Substitutions in an antibody Fv against a PIN domain nuclease

The target was a PIN domain nuclease from Candidatus Roizmanbacteria, possibly a single domain of the protein: MINILLDTSAFIWTISNPDRLSKKAKEVYLDEDNACFLSVVSTWEMIVKFNFGKLPLPEQPEKIITSQVAQHSIQIISLEMNDILQLSKLHNIKSHKDPFDRMLACQSLARKMPILTPDPWIKAYEVKTIW

The starting binder was an antibody Fv: VH: QVQLQQSGPGLVKPSGTLSLTCAVSGAYLRFLDIYSWVRQSPGRGLEWIGGILGMGSAKYSPSLKSRVTMSVDQPKNQFSLHLTSVTAADTAVYYCARDTLFHQYWGQGTLVTVSS VL: DIQLTQSPSSLSVSVGDRVTITCRASQAINNLLAWYQQKPGKAPKLLLYAASILESGVPSRFSGSGSGTDFTLTISSLQPEDFATYYCQHSGKVRFFGGGTKVEIK

Predicted starting complex, target first:
Amino acid sequence: MINILLDTSAFIWTISNPDRLSKKAKEVYLDEDNACFLSVVSTWEMIVKFNFGKLPLPEQPEKIITSQVAQHSIQIISLEMNDILQLSKLHNIKSHKDPFDRMLACQSLARKMPILTPDPWIKAYEVKTIW
Amino acid sequence: QVQLQQSGPGLVKPSGTLSLTCAVSGAYLRFLDIYSWVRQSPGRGLEWIGGILGMGSAKYSPSLKSRVTMSVDQPKNQFSLHLTSVTAADTAVYYCARDTLFHQYWGQGTLVTVSS
Amino acid sequence: DIQLTQSPSSLSVSVGDRVTITCRASQAINNLLAWYQQKPGKAPKLLLYAASILESGVPSRFSGSGSGTDFTLTISSLQPEDFATYYCQHSGKVRFFGGGTKVEIK
């Protein structure tokens, strides 16, 4: 049993293109003994980018998030002060400055939760990743 | 300082395939940023060809979608355009772009001429 | 498909003039409209997105308004560097540019 933090792109793939998940990622995601979490950091990124025309989605993001979370038993994880304080310890990586990715990495470290992602730049923060 | 460097042939034969690549330096291809191609010919203004997310999801102009594909090469930090069955009407300056929440970046353009 | 109609197609104006360019969408697009500036031989430059939000580094003399189908770009006091062609663009799932408005020196 593992508590798994979904990367934003992994969440989008589960609803739009599940064949993009690796065999291992799909097994871990579908295992009923595992708990899957979506961070409010991910929902924030989706909504703000959609509202500014910078992330095309087939439907309104709030509809996507609420229906898919309920349908797939995904739990929402809040952003807590302890997650934020982890940012003061996070290594600087020269070409990786994206605040959404950095905060998601902080949540993974602070909560000791692996991230479901193929993103090598998330891995560079020395977080555990599954793919 | 993010830079977009375009490459690809400037001359393509009719009925051939136009292939262009845009290499990004100073940043990585973030999964939820948009990578686009836009073109412009003297008889037309700006024309959006398509956009692809760093995670690989693409949308294309309806007028071109039967002939266009785009792709992302994460290891090479590059994205590419392929336009098949070209005619003289596809002669244009082609621009790549990177669109993030914070800023939009452009390549300098590549003139592609479709001629025998 | 969404069509964007810009007017006027060209303007002849002087430094200091207030410039107004309109863009009409063939159907409602909420506020998903962007404005671009382009000078000859250069890539387009984003000025505004979401109808009214200035891109970073764009001077405050540029402003945008509108929602639904009717949108306006305003330059409150034209500067010499503002002579260019301006395009509106719908920023939906698929994107469409307007035909452009050329702003020329009188």

All the structures and binding effects I describe were computed, and none was measured in a laboratory. Numbering runs sequentially along each chain. Binder residues carry VH or VL, and unlabelled residues are the target's.

The site included a stretch from E45 to P58 that ran from helix into loop, a surface around S9, W13 and P118, and the acidic D98 and D101. At the start, VH R30 in CDR-H1 formed salt bridges with E45, D98 and D101, while VH L101 in CDR-H3 lay against V48, K49, F52 and F100. The light chain met F52, G53, K54 and P58.

The first design, VL R95Y in CDR-L3, probably left the binder holding the target about as tightly. Arginine had hydrogen-bonded to the backbone of G53, and tyrosine did the same, suggesting that this contact needed no positive charge. The starting design stayed in place.

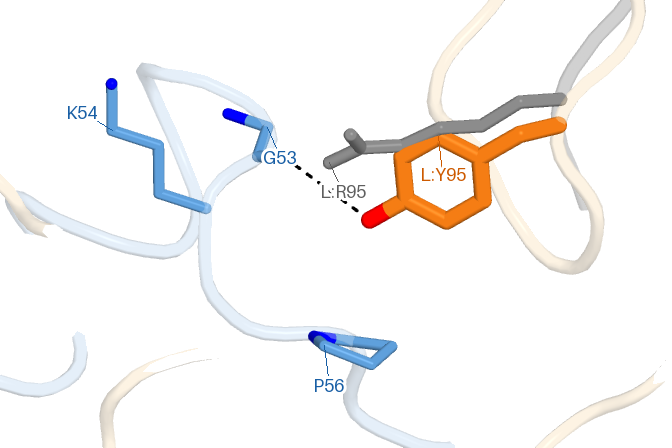
VL R95Y is shown near G53, K54 and P56, with the old side chain gray, the new one orange and target residues blue. Here and below, any dashes link polar atoms that lie close in one sampled model; the text counts only contacts that most of the models share.

When VH G26A/A27T/T100G and VL L32K were introduced, the predicted complex was far weaker. No reliable pose emerged. VH G26 and VH A27 had only grazed S95, and VL L32 had brushed F50, N51 and G53. The backbone of VH T100 had hydrogen-bonded to K54, and glycine may have loosened that loop, but no single substitution could be blamed. The set was dropped.

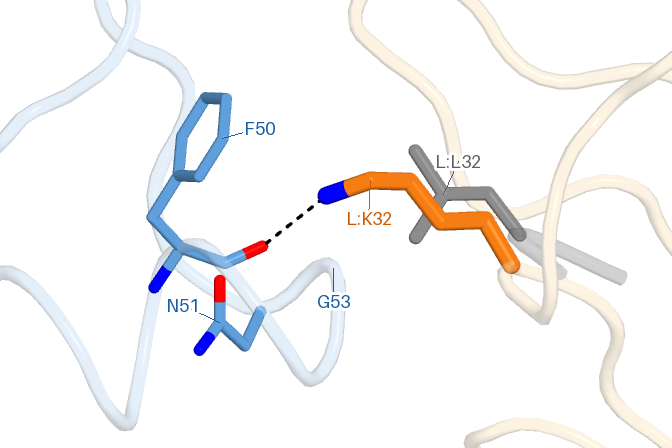
VL L32K is shown with F50, N51 and G53.

As a variant of the starting design, VH I34M/M55S with VL I53N/R95Y was predicted to be a stronger binder. VH M34 kept the isoleucine's packing on K54 and P56. In CDR-H2, the small VH S55 still touched W13 but gave up the methionine's contacts with S9, I12 and R20. Nearby, VH S57 gained a hydrogen bond to W13 and VH K59 settled against P56, perhaps because the loop had room to shift. VL N53 lost the isoleucine's contact with F52, while VL Y95 kept the bond to G53 and added packing on P56. The credit belonged to the set, which became the best design so far.

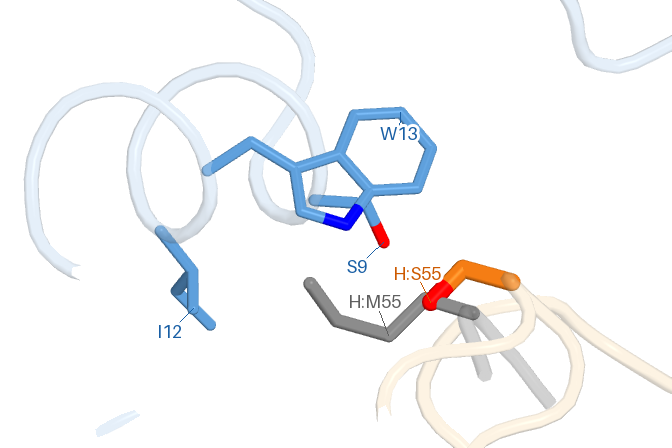
VH M55S is shown with S9, I12 and W13.

Should VH F31K be adopted, the prediction ran, the target would be held far more weakly. This CDR-H1 phenylalanine had rested on P118 and D119, and with lysine the complex could not be modelled confidently. A flexible, charged chain was presumably a poor substitute for a flat ring against proline, even with an aspartate nearby. Phenylalanine stayed.

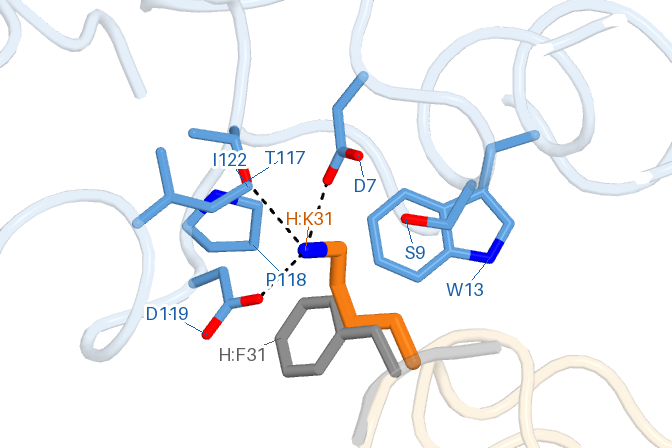
VH F31K is shown with surrounding target residues, including S9, W13, P118 and D119.

In terms of predicted binding, VH F31Y was a large step backward from the best design so far. Tyrosine still lay on P118 and D119 and also reached P120, but VH M34 and VH D99 lost their packing on K54. The added hydroxyl may have been enough to nudge the binder out of register with that loop. It was not kept.

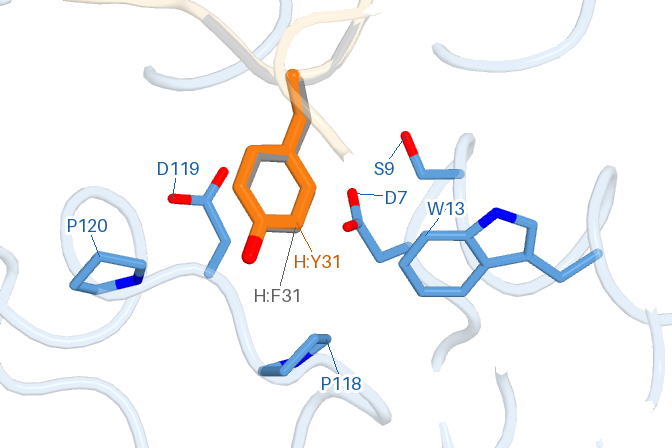
VH F31Y is shown beside P118, D119 and P120.

Next door, VH L32I probably left the binder gripping the target far less tightly. Leucine had fitted against T8, E45 and L55, with its backbone hydrogen-bonded to K49, whereas isoleucine gave no dependable pose. The two are equally large and both hydrophobic, so I suspect shape: isoleucine branches closer to the backbone and may have disturbed the loop. Leucine remained.

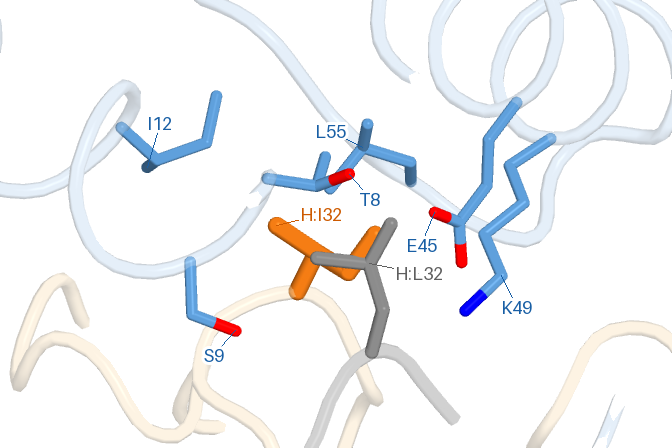
VH L32I is shown among T8, E45, K49 and L55.

When VH Y28K was introduced, the modelled complex was weaker. This CDR-H1 tyrosine had covered S95, H96 and W121 and hydrogen-bonded to H96. Lysine retained only the contact with W121, and formed no salt bridge with the nearby aspartates. A broad ring seemed to suit this patch better, and tyrosine was retained.

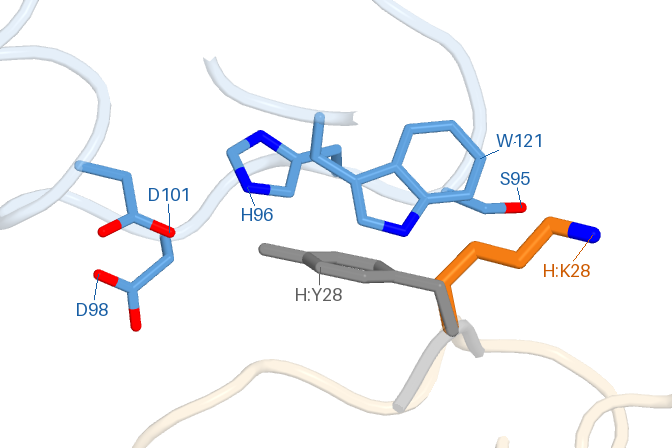
VH Y28K is shown with S95, H96, D98, D101 and W121.

As a variant of the best design so far, VL E55Q in CDR-L2 was computed to be a stronger binder. Neither glutamate nor glutamine made a lasting contact with the target, although the backbone of VH H103 gained a hydrogen bond to K54. Removing the charge may have let CDR-H3 settle differently, but the contacts did not establish why. The substitution was carried forward.

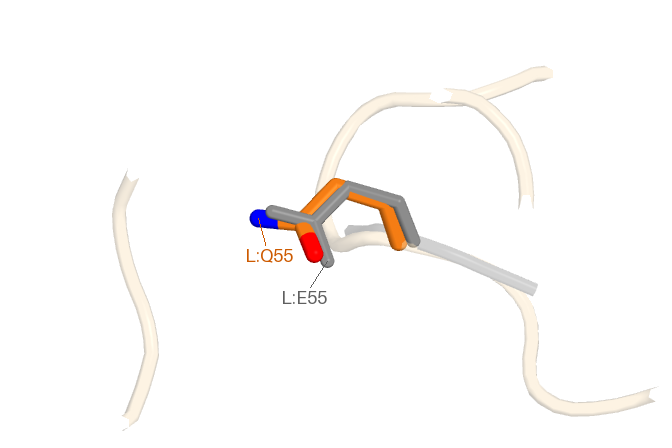
VL E55Q is shown with no target residue close enough to draw.

With VH F31E adopted, the target was expected to be held far more weakly. Phenylalanine had by now been lying against W13, P118, D119 and P120. Glutamate hydrogen-bonded to S9, but it lost most of that packing and brought its negative charge close to D7 and D119. The bond from VH S57 to W13 also disappeared. Repulsion probably contributed, though lysine and tyrosine had fared badly too, pointing to a need for a nonpolar ring of just the original size. The substitution was discarded.

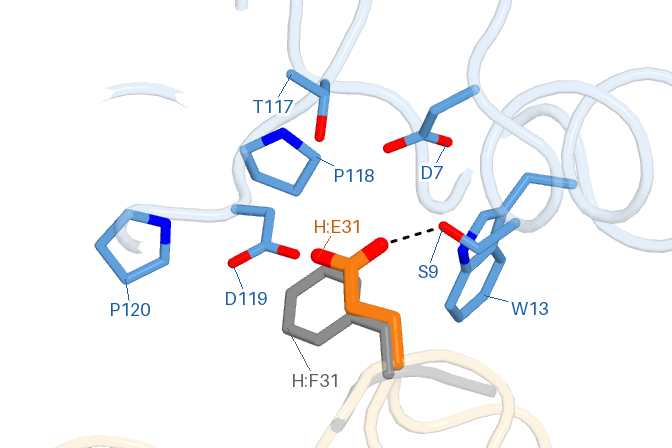
VH F31E is shown with nearby target residues, including D7, S9, W13 and D119.

For computed binding, VH D33E/G56Y/T100D with VL L32P was a large step backward. The model could not place this variant with confidence. Previously, VH D33 had formed a salt bridge with K49, VH G56 had skimmed R20, the VH T100 backbone had bonded to K54, and VL L32 had leaned on F50. Replacing glycine and inserting proline can both reshape loops, but the causes could not be separated. None of these was kept.

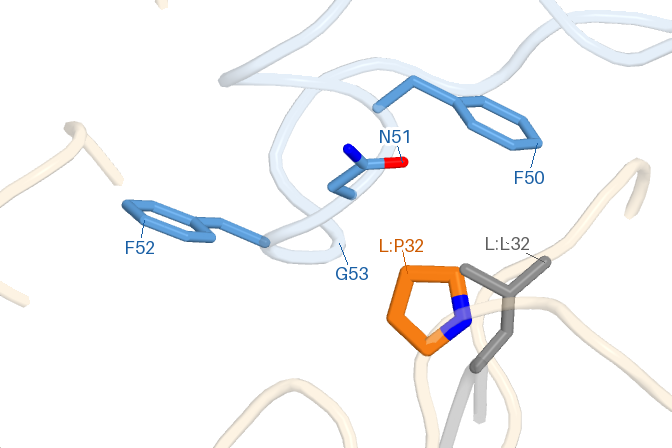
VL L32P is shown with F50, N51, F52 and G53, with the variant laid onto the earlier design's pose.

Probably, VL K93N in CDR-L3 left the binder holding the target more tightly. Lysine had simply rested on P58. Asparagine packed on both L57 and P58, and its backbone hydrogen-bonded to the backbone of L57. VL S91 also came against G53, and VH F31 against S9. The shorter, neutral side chain apparently let the two main chains approach each other. This became the best design so far.

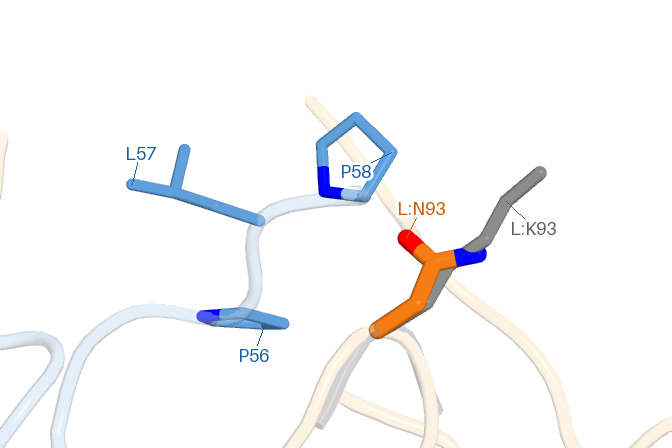
VL K93N is shown beside P56, L57 and P58.

When VH F102I was introduced in CDR-H3, the predicted complex was about as tight as before. Phenylalanine had made only glancing contact with F52, and isoleucine made no steady contact at all. VH F31 lost its touch on S9, with little apparent cost. The ring seemed to contribute little, but without a gain the substitution was not taken up.

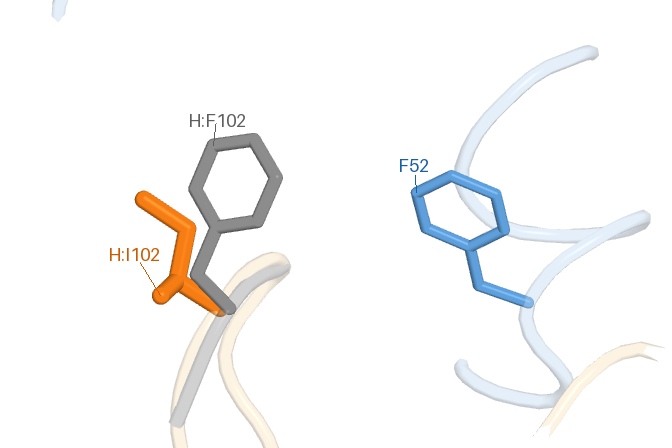
VH F102I is shown near F52.

As a variant of the best design so far, VH M34I/S55M/K59E with VL N93K was predicted to be a far weaker binder. All but VH K59E restored starting residues. VH M55 regained S9, I12 and R20, but VH I34 and VH E59 both lost contact with P56, and VL K93 lost the backbone bond to L57. The hydrogen bonds from VH S57 to W13 and from VH H103 to K54 went too. A poorer hold on the target's loop plausibly outweighed the contacts gained, although only the lysine-for-asparagine difference had been compared separately. The set was dropped.

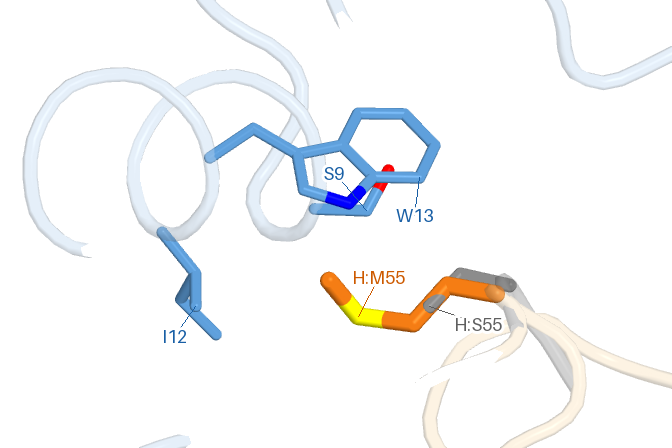
VH S55M is shown with S9, I12 and W13.

Should VH S57I/K59R with VL N30D/N93I be adopted, the model indicated, the target would be held more weakly. VH I57 traded the hydrogen bond to W13 for packing on I12 and W13, and VH R59 reached P58 as well as P56. VL D30 lost a faint contact with Q60. VL I93 touched P58 and E59 but lacked the backbone bond to L57. New packing and new bonds to S9 and R20 apparently did not repay these losses, and the set was not kept.

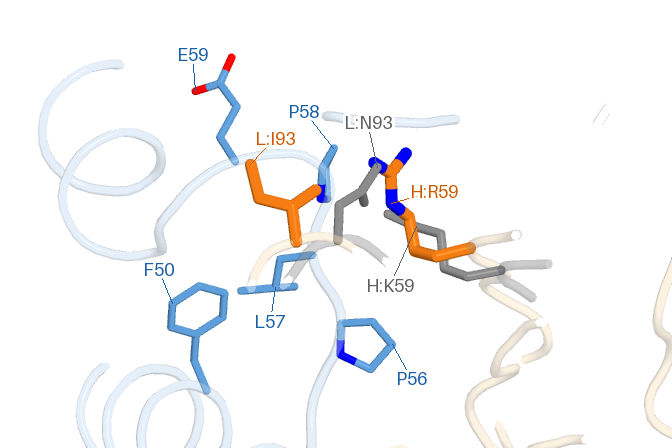
VL N93I and VH K59R are shown with F50, P56, L57, P58 and E59.

The best design overall therefore carried VH I34M/M55S and VL I53N/E55Q/K93N/R95Y, and was predicted to bind far better than the start: VH: QVQLQQSGPGLVKPSGTLSLTCAVSGAYLRFLDMYSWVRQSPGRGLEWIGGILGSGSAKYSPSLKSRVTMSVDQPKNQFSLHLTSVTAADTAVYYCARDTLFHQYWGQGTLVTVSS VL: DIQLTQSPSSLSVSVGDRVTITCRASQAINNLLAWYQQKPGKAPKLLLYAASNLQSGVPSRFSGSGSGTDFTLTISSLQPEDFATYYCQHSGNVYFFGGGTKVEIK

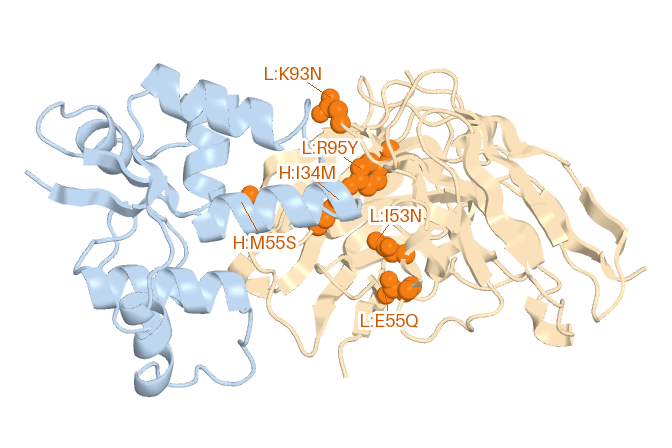
The whole final complex is shown with the target pale blue, the binder pale orange and side chains that differ from the start as orange spheres.

So what did this target want? The predictions favored a precisely shaped CDR-H1, with phenylalanine at VH 31 against P118 and D119, leucine at VH 32 against T8, E45 and L55, and tyrosine at VH 28 by W121. The salt bridges of VH R30 and VH D33 and the hydrophobic packing of VH L101 also carried the modelled interface, though none was tested alone.

The predictions also favored a close fit along G53 to P58, with asparagine at VL 93 allowing a backbone bond to L57, and neutral glutamine at VL 55 away from direct contact. VH M34, VH K59 and VL Y95 around P56, and the small, polar VH S55 and VH S57 at W13, were supported only in combination. What they argued against was charge or an added hydroxyl at VH 31, branching near the backbone at VH 32, lysine at VH 28, and giving up the hydrogen bonds to W13 and L57 for extra hydrophobic packing.